# Fitting a minibinder to a Paenibacillus phage protein

A surface that mixes oily side chains with charged ones poses a double problem: a binder has to cover the nonpolar parts without stranding a charge away from water or pressing it against a like charge. The target here, a Paenibacillus phage protein or possibly one domain of it, offers such a surface, and the binder is a 76-residue miniprotein with two helices.

Target sequence: MSIDGIEELSNSRLNEIKENVRNLENNRSVSFDEMFNSYFMTRFTNFESIDEFFDRSGFNADTEEDFEAIHREELDAYVAKQTKFDSWEEMVGKATEEYIFKLLGF

Starting binder: NSSRENAFERNAQRLARKEQDKLIKVIAEKLETVEELLSEAEEVDDEEELVELKEEASKIFKELFKFMKRLGIDVN

Predicted complex (target, then binder):
């Protein structure tokens, strides 16, 4: 499998990516809504939005204590049933990676 | 900080910052290597050595795209 549309390496392209990396190093904030945008949700899950995903889960996670009380197997089973991922951690990891890729300009 | 964030959002942001830090480090390291190779290529008069240096830099840049495949596109 080849990656179609890989842009040829150029000084201008390299400098753009470097600047974006520096900006990300200086801004550690990650936008939850931009990670789990409609494009991500419709490609990888049965839902159109992250809010719908949480609403249909039935889990109570208003506080850190509530979240810690959720059995990991139950959360991961819900993710596996409703998404292409095997776990919540995998789902978050993929969303983060796509978000970073977009911010870097690839 | 939003007082209305649920724990899923807070957990996701924590995991995402950790993943972001790892990704940025790997990407920055590869970009630095590409820069070093291209800078060395500017100092070389031999056309064959110039081509080899640019090809090595291009290879590393393509490795960035393979790394990025895991980030957005499954191309297996």
């Amino acid at each position: 499998m080849s990656i179609d549309g890989i842009e040829e390496l150029s000084n201008s392209r390299l400098n753009e990516i470097k600047e974006n990396v520096r900006n990300l190093e200086n801004n550690r904030s990650v936008s939850f809504d931009e990670m789990f945008n409609s494009y991500f949700m419709t490609r990888f899950t049965n839902f159109e939005s992250i809010d719908e995903f949480f609403d249909r889960s039935g889990f109570n996670a208003d506080t850190e204590e509530d979240f810690e009380a959720i059995h990991r197997e139950e959360l991961d089973a819900y993710v596996a049933k409703q998404t292409k991922f095997d776990s919540w951690e995998e789902m978050v990891g993929k969303a983060t990676e796509e978000y970073i890729f977009k911010l870097l300009g690839f | 900080n939003s007082s209305r964030e649920n724990a899923f959002e807070r957990n996701a942001q924590r995991l995402a910052r950790k993943e972001q830090d790892k990704l940025i480090k790997v990407i920055a390291e590869k970009l630095e290597t590409v820069e070093e190779l291209l800078s060395e290529a500017e100092e070389v008069d031999d056309e064959e050595e110039l081509v080899e240096l640019k090809e090595e830099a291009s290879k590393i840049f393509k490795e960035l795209f393979k790394f990025m495949k895991r980030l957005g596109i499954d191309v297996n």

All structures are computed, and so is every verdict on whether binding rises, falls or holds; nothing is measured. Each mutant is built from the incumbent, the best design so far, and compared with it. Replacements are always in the binder.

## 1. What do A12→Q, Q13→L and V75→I do together?

In the first helix, A12 rests against target F32, W88 and V92, while Q13 grazes target V30 and F32. Loop residue V75 just reaches target M1.

The result is a predicted loss, and the starting design stays. The mutant cannot be placed reliably on the target. A polar glutamine may fit poorly in alanine's nonpolar niche, but no single replacement can be blamed.

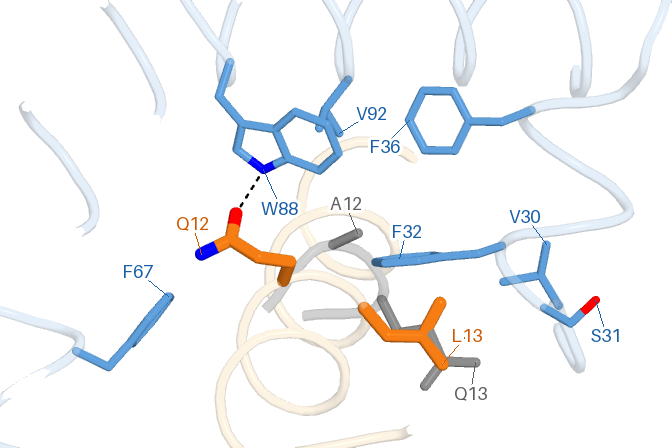
A12→Q and Q13→L near target V30, F32, W88 and V92, with old side chains in gray, new ones in orange and target residues in blue. Throughout, dashed lines are the polar contacts of just the one model drawn; the description keeps to bonds found in a majority of the models.

## 2. How does Q20→H compare?

Q20 lies midway along the first helix, against target I100.

The score is essentially unchanged, so glutamine stays. Histidine keeps I100, meets target R28 and hydrogen-bonds to the backbone of target L24. Contacts with target I3 and I6 disappear elsewhere, perhaps offsetting these additions.

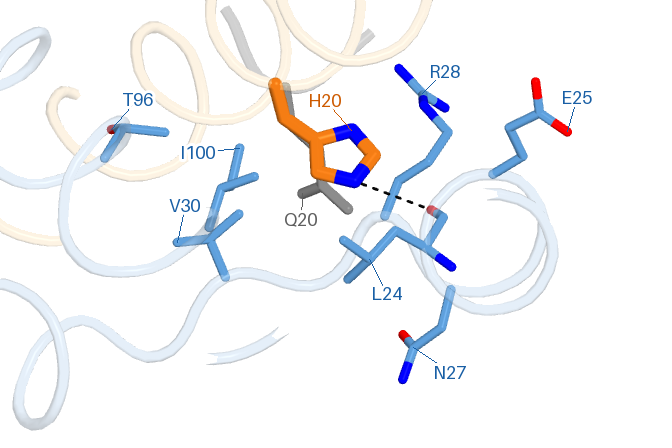
Q20→H among target L24, R28 and I100.

## 3. What happens with A16→H?

A16, also in the first helix, faces target V30, M35 and T96.

Predicted affinity increases sharply, and this mutant becomes the incumbent. Histidine retains those neighbors, reaches target Y99 and hydrogen-bonds to T96. Alanine probably leaves room unused, and a ring with polar nitrogens suits a space lined by both nonpolar and hydroxyl-bearing side chains.

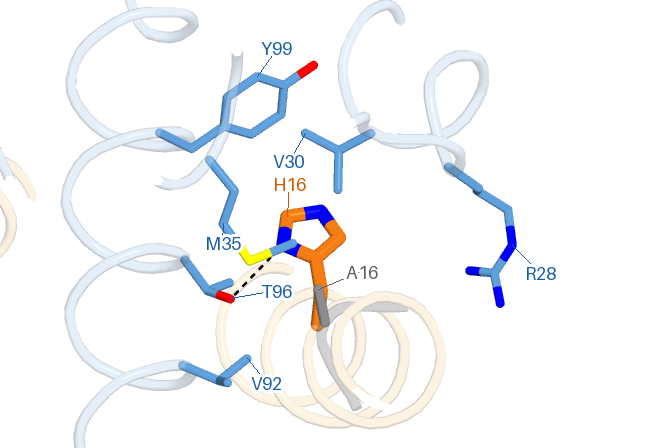
A16→H beside target V30, M35, T96 and Y99.

## 4. What comes of M68→I?

M68, in the second helix, touches target I17, L104 and F106.

The modelled interface improves, and I68 is carried forward. Isoleucine has the same partners, so the contacts alone do not explain the gain. Its less flexible side chain may cost less to immobilize in this oily patch.

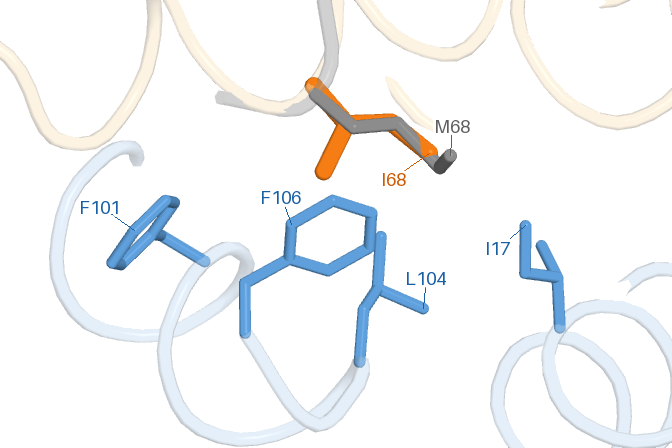
M68→I with target I17, F101, L104 and F106.

## 5. How do N1→S, S3→L and F8→A fare?

At the loose N-terminus, N1 brushes target D51 and S3 has no lasting partner. F8, in the first helix, sits among target F32, F54, F59, A61, F67, I70 and L75.

The mutant ties with the incumbent and is set aside. S1 and L3 make no stable contact, A8 keeps only F54 and F67, and binder A7 loses its backbone hydrogen bond to target A61. Binder N11 gains a hydrogen bond to target E68, but it is unclear why so much lost packing costs so little.

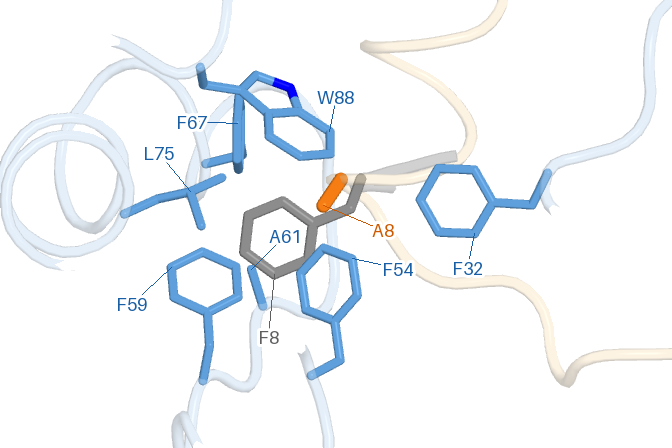
F8→A amid target F32, F54, F59, A61, F67 and L75.

## 6. Where do R10→K, E35→D and D74→N lead?

In the first helix, R10 forms a salt bridge with target E64, and E35 with target K18. D74, in the C-terminal loop, leans on target F44.

Predicted affinity holds level, and nothing is adopted. D35 preserves its salt bridge, while K10 hardly reaches E64 and N74 has no regular partner. The weakened contacts seem to contribute little.

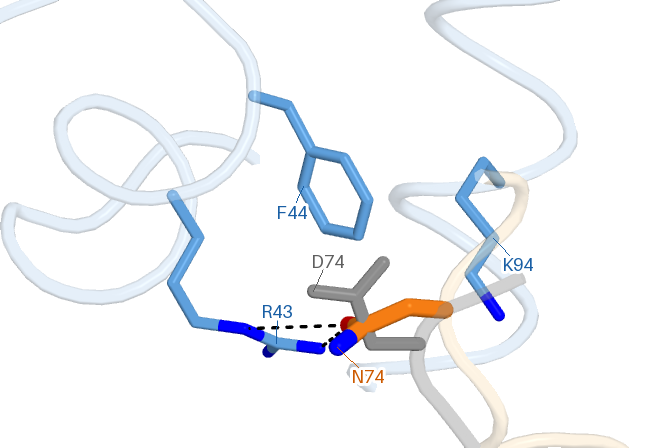
D74→N near target R43, F44 and K94.

## 7. What about R4→E, L15→I and L71→P?

R4 has no consistent partner, and L15 lies against target E89 and V92. L71, at the end of the second helix, touches target E97 and I100, and its backbone hydrogen-bonds to target K94.

A large predicted loss follows, leaving the incumbent in place. E4 stays free and I15 keeps leucine's neighbors, but P71 loses its hold on the target. That makes proline the likeliest cause, though it is not isolated here.

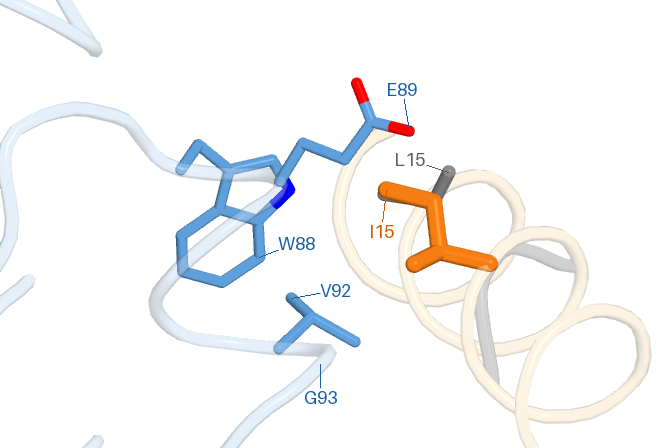
L15→I beside target W88, E89, V92 and G93.

## 8. What is the effect of L15→I, F65→R and L71→P?

L15 and L71 start with the contacts just described. F65, in the second helix, meets target E7 and F106.

This mutant is inferior by the score and is dropped. I15 again keeps its partners, R65 retains only F106, and P71 merely skims target R43, F44, K94 and E98. Proline can distort a helix and cannot reproduce leucine's reach, although arginine beside an aromatic patch may contribute too.

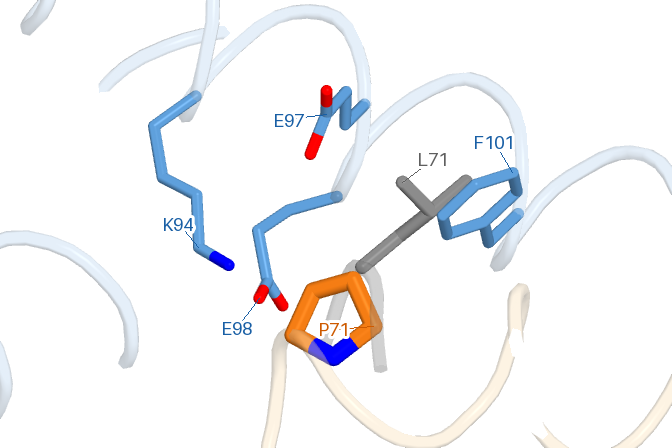
L71→P near target K94, E97, E98 and F101, with the old binder superimposed on the new pose.

## 9. What do S2→R, E19→R and K69→L bring?

S2 has no settled contact. E19, in the first helix, touches target T96 and sits near the like charge of target E97. K69, in the second, rests on target F106.

Together they yield a predicted gain and form the new incumbent. R19 keeps T96 and makes a salt bridge with E97, L69 offers F106 a wholly nonpolar side chain, and R2 stays unengaged. Turning repulsion into attraction is a plausible reason, but the credit belongs to the set.

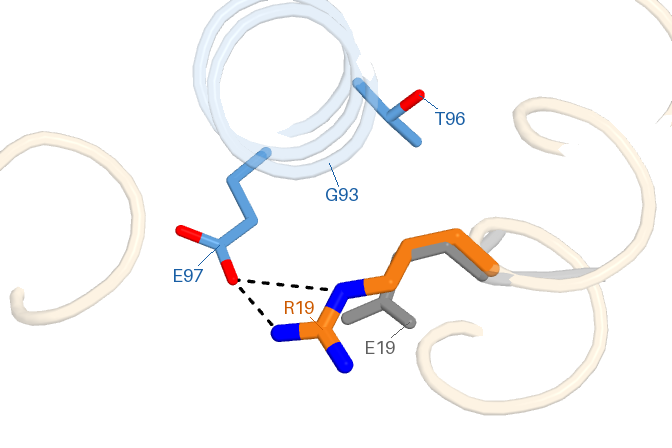
E19→R with target G93, T96 and E97.

## 10. How does the binder respond to F8→A, E32→D and S58→Q?

F8 fills the target's nonpolar pocket around F54, F59, F67, I70 and L75. Binder E32 has no fixed partner, and S58, in the second helix, grazes target E8 and L9.

The modelled interface deteriorates, so the incumbent stands. D32 gains a salt bridge with target K18, and Q58 settles against E8 and L9, hydrogen-bonding to the latter's backbone. A8 keeps only F54 and F67. The emptier pocket may matter, but the same replacement was tolerated in mutant 5, so the cause is uncertain.

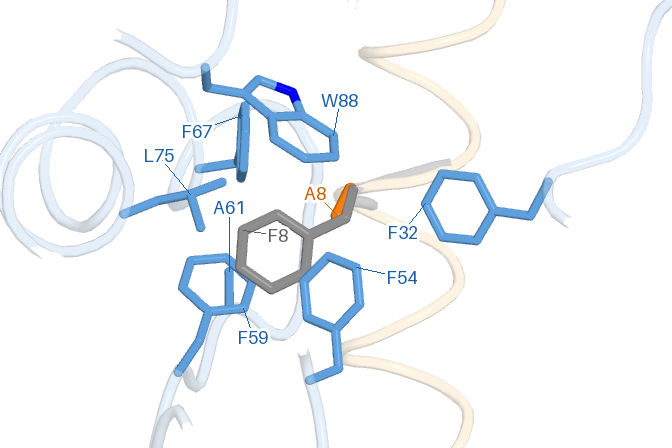
F8→A in the pocket around target F54, F59, F67 and L75.

## 11. What does L71→P do alone?

L71 still contacts target E97 and I100, with its backbone bonded to target K94.

Predicted affinity decreases steeply, and leucine stays. P71 only brushes K94, and binder I68 loses target L104. Proline is thus damaging by itself, perhaps through lost leucine packing, a distorted helix end, or both.

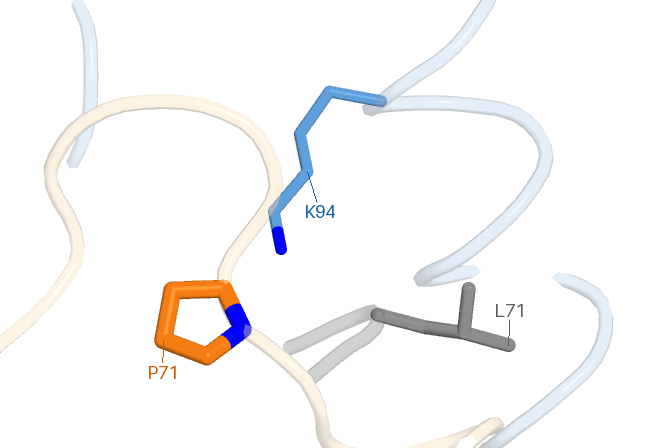
L71→P near target K94, with the old binder overlaid on the new pose.

## 12. What follows from R2→H?

R2, in the N-terminal loop, has no persistent contact with the target.

The two designs score about alike, and R2 remains. Histidine finds no partner either, which suggests that arginine here was not the main source of the predicted gain in mutant 9.

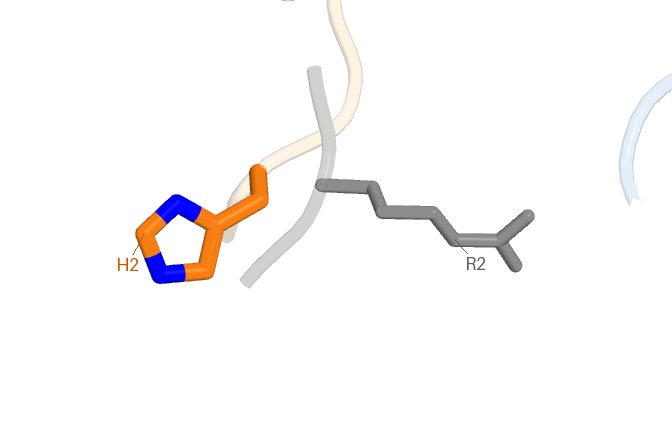
R2→H with the old binder overlaid on the new pose and no target residue near enough to draw.

## 13. How do A7→G, F8→A and Q20→H combine?

A7 touches target A61, T63 and F67, with a backbone-to-backbone hydrogen bond to A61. F8 occupies its pocket, while Q20 meets target I100 and bonds to the backbone of target L24.

There is no clear predicted change, and the incumbent continues. G7 keeps only the backbone bond, and A8 touches target F32, F54 and F67. H20 preserves glutamine's interactions and adds packing with target L24 and R28. That may compensate, or the large ring at position 8 may matter less than its contacts suggest.

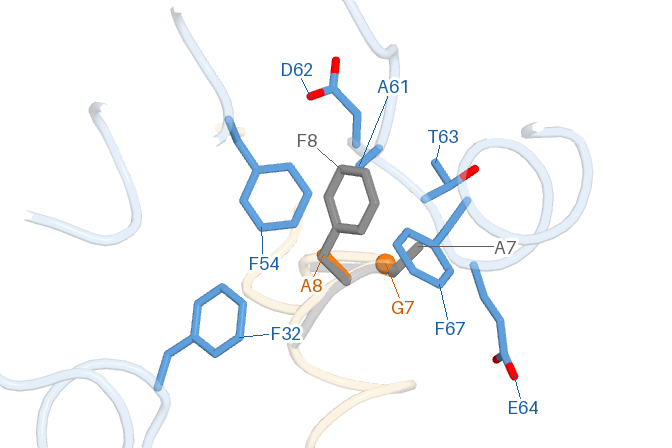
F8→A and A7→G beside target F32, F54, A61, T63 and F67.

## 14. What does N1→S change?

N1, at the binder's tip, has no dependable partner.

Predicted binding is about the same, so asparagine is retained. Serine only glances off target D51, as fits a position at the edge of the interface.

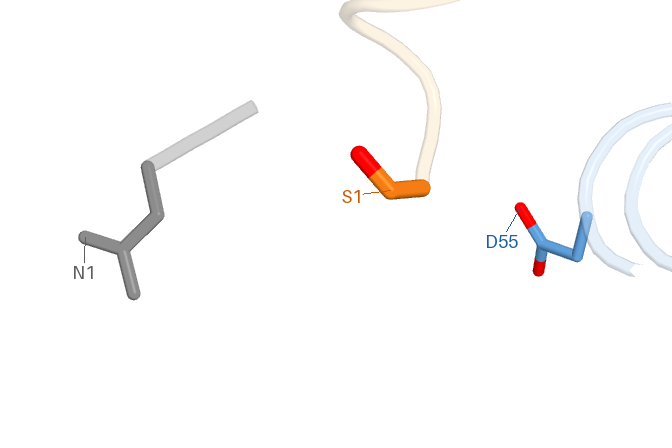
N1→S near target D55, with the old binder superimposed on the new pose.

## 15. How does Q13→W play out?

In the incumbent's first helix, Q13 hydrogen-bonds to the backbone of target V30.

The mutant is far inferior by the score and is discarded. Tryptophan lies against target S29 and V30 without that bond, and binder A7 and E9 lose their bonds to the backbones of target A61 and F32. The bulky ring may be shifting this stretch of helix out of position.

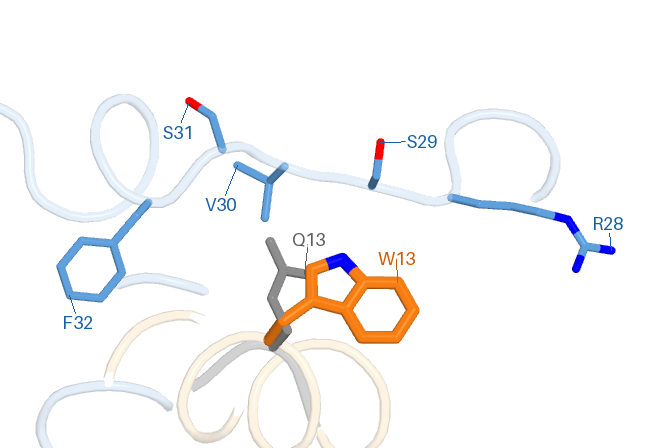
Q13→W alongside target R28, S29, V30, S31 and F32.

## 16. What is the result of D74→G?

Loop residue D74 forms a salt bridge with target R43 but also lies near the like-charged target E98.

The modelled interface is neither better nor worse to any clear degree, and D74 stays. Glycine makes only faint contact with target F44 and K94. Removing an attraction and a repulsion together may roughly cancel.

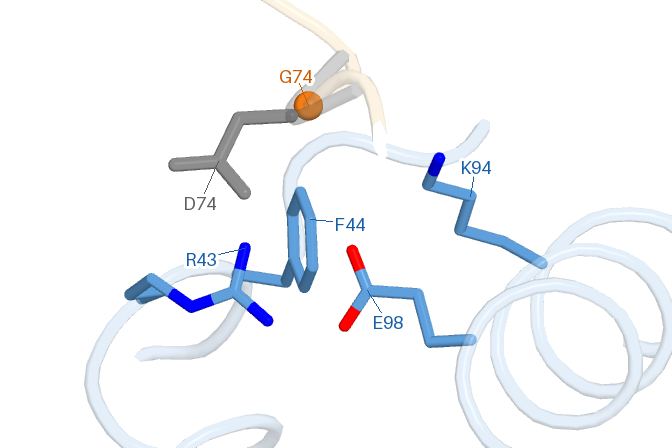
D74→G among target R43, F44, K94 and E98.

## 17. What happens with E9→D, L15→A and L69→W?

E9 touches target F32 and hydrogen-bonds to its backbone. L15 contacts target E89 and V92, and L69 rests on target F106.

The predicted loss is large, and none is kept. The shorter D9 still touches F32 but loses the bond, and A15 reaches only V92. W69 leaves F106 for target I3, D4 and G5, while binder I68 loses target L104. Each replacement gives something up, so their shares cannot be separated.

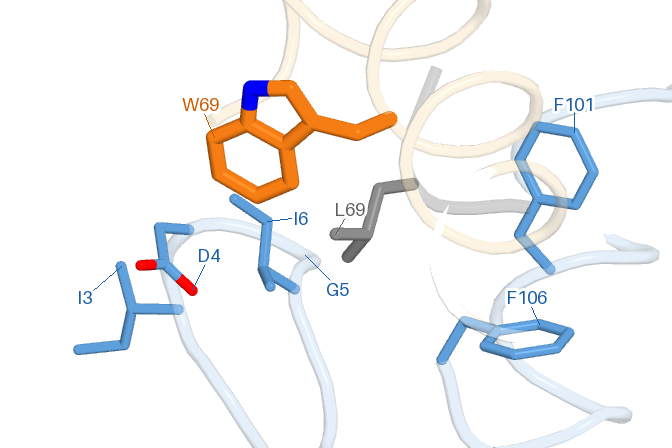
L69→W near target I3, D4, G5 and F106.

## 18. How does L71→E fare?

L71 lies against target E97 and I100 and bonds through its backbone to target K94.

Predicted affinity decreases greatly, so the incumbent holds. Glutamate makes no lasting contact, and binder I68 again loses target L104. A negative charge is probably unwelcome near E97. Since helix-friendly glutamate and proline both do badly, the shared problem is likely the missing leucine side chain.

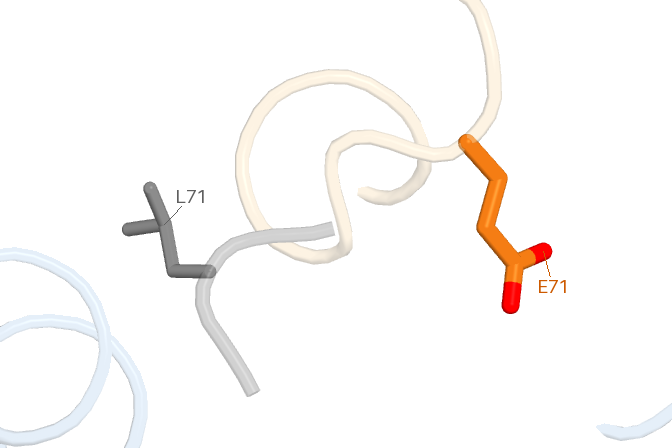
L71→E with the old binder overlaid on the new pose and no target residue within drawing range.

## What this target wants

The best design is mutant 9, which carries S2→R, A16→H, E19→R, M68→I and K69→L. It is far superior to the start by the score, and its interface is predicted with confidence.

Final binder: NRSRENAFERNAQRLHRKRQDKLIKVIAEKLETVEELLSEAEEVDDEEELVELKEEASKIFKELFKFILRLGIDVN

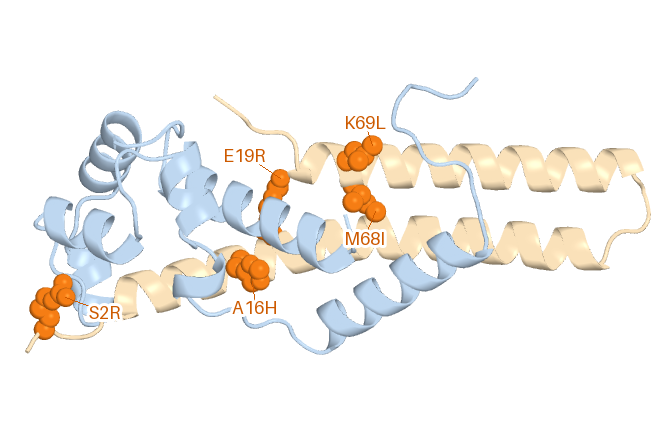
The final complex, with the target in pale blue, the binder in pale orange and side chains that differ from the start as orange spheres.

On the binder's first helix, the predictions favor histidine at 16, filling the space by target V30, M35 and Y99 and bonding to T96. They also favor glutamine over tryptophan at 13, against the target backbone. Arginine at 19 complements target E97, although it was tested only in company. Binder E9, A12 and L15 are sensible to keep on similarly indirect evidence.

On the second helix, the predictions favor medium-sized nonpolar side chains: isoleucine at 68 against target L104 and F106, leucine at 71 against target E97 and I100, and, less certainly, leucine at 69. Binder positions 1, 2, 20 and 74 tolerate the replacements tried, and F8 is less decisive than its snug pocket implies. The clearest things to avoid, by these predictions, are tryptophan at 13 and proline or glutamate at 71.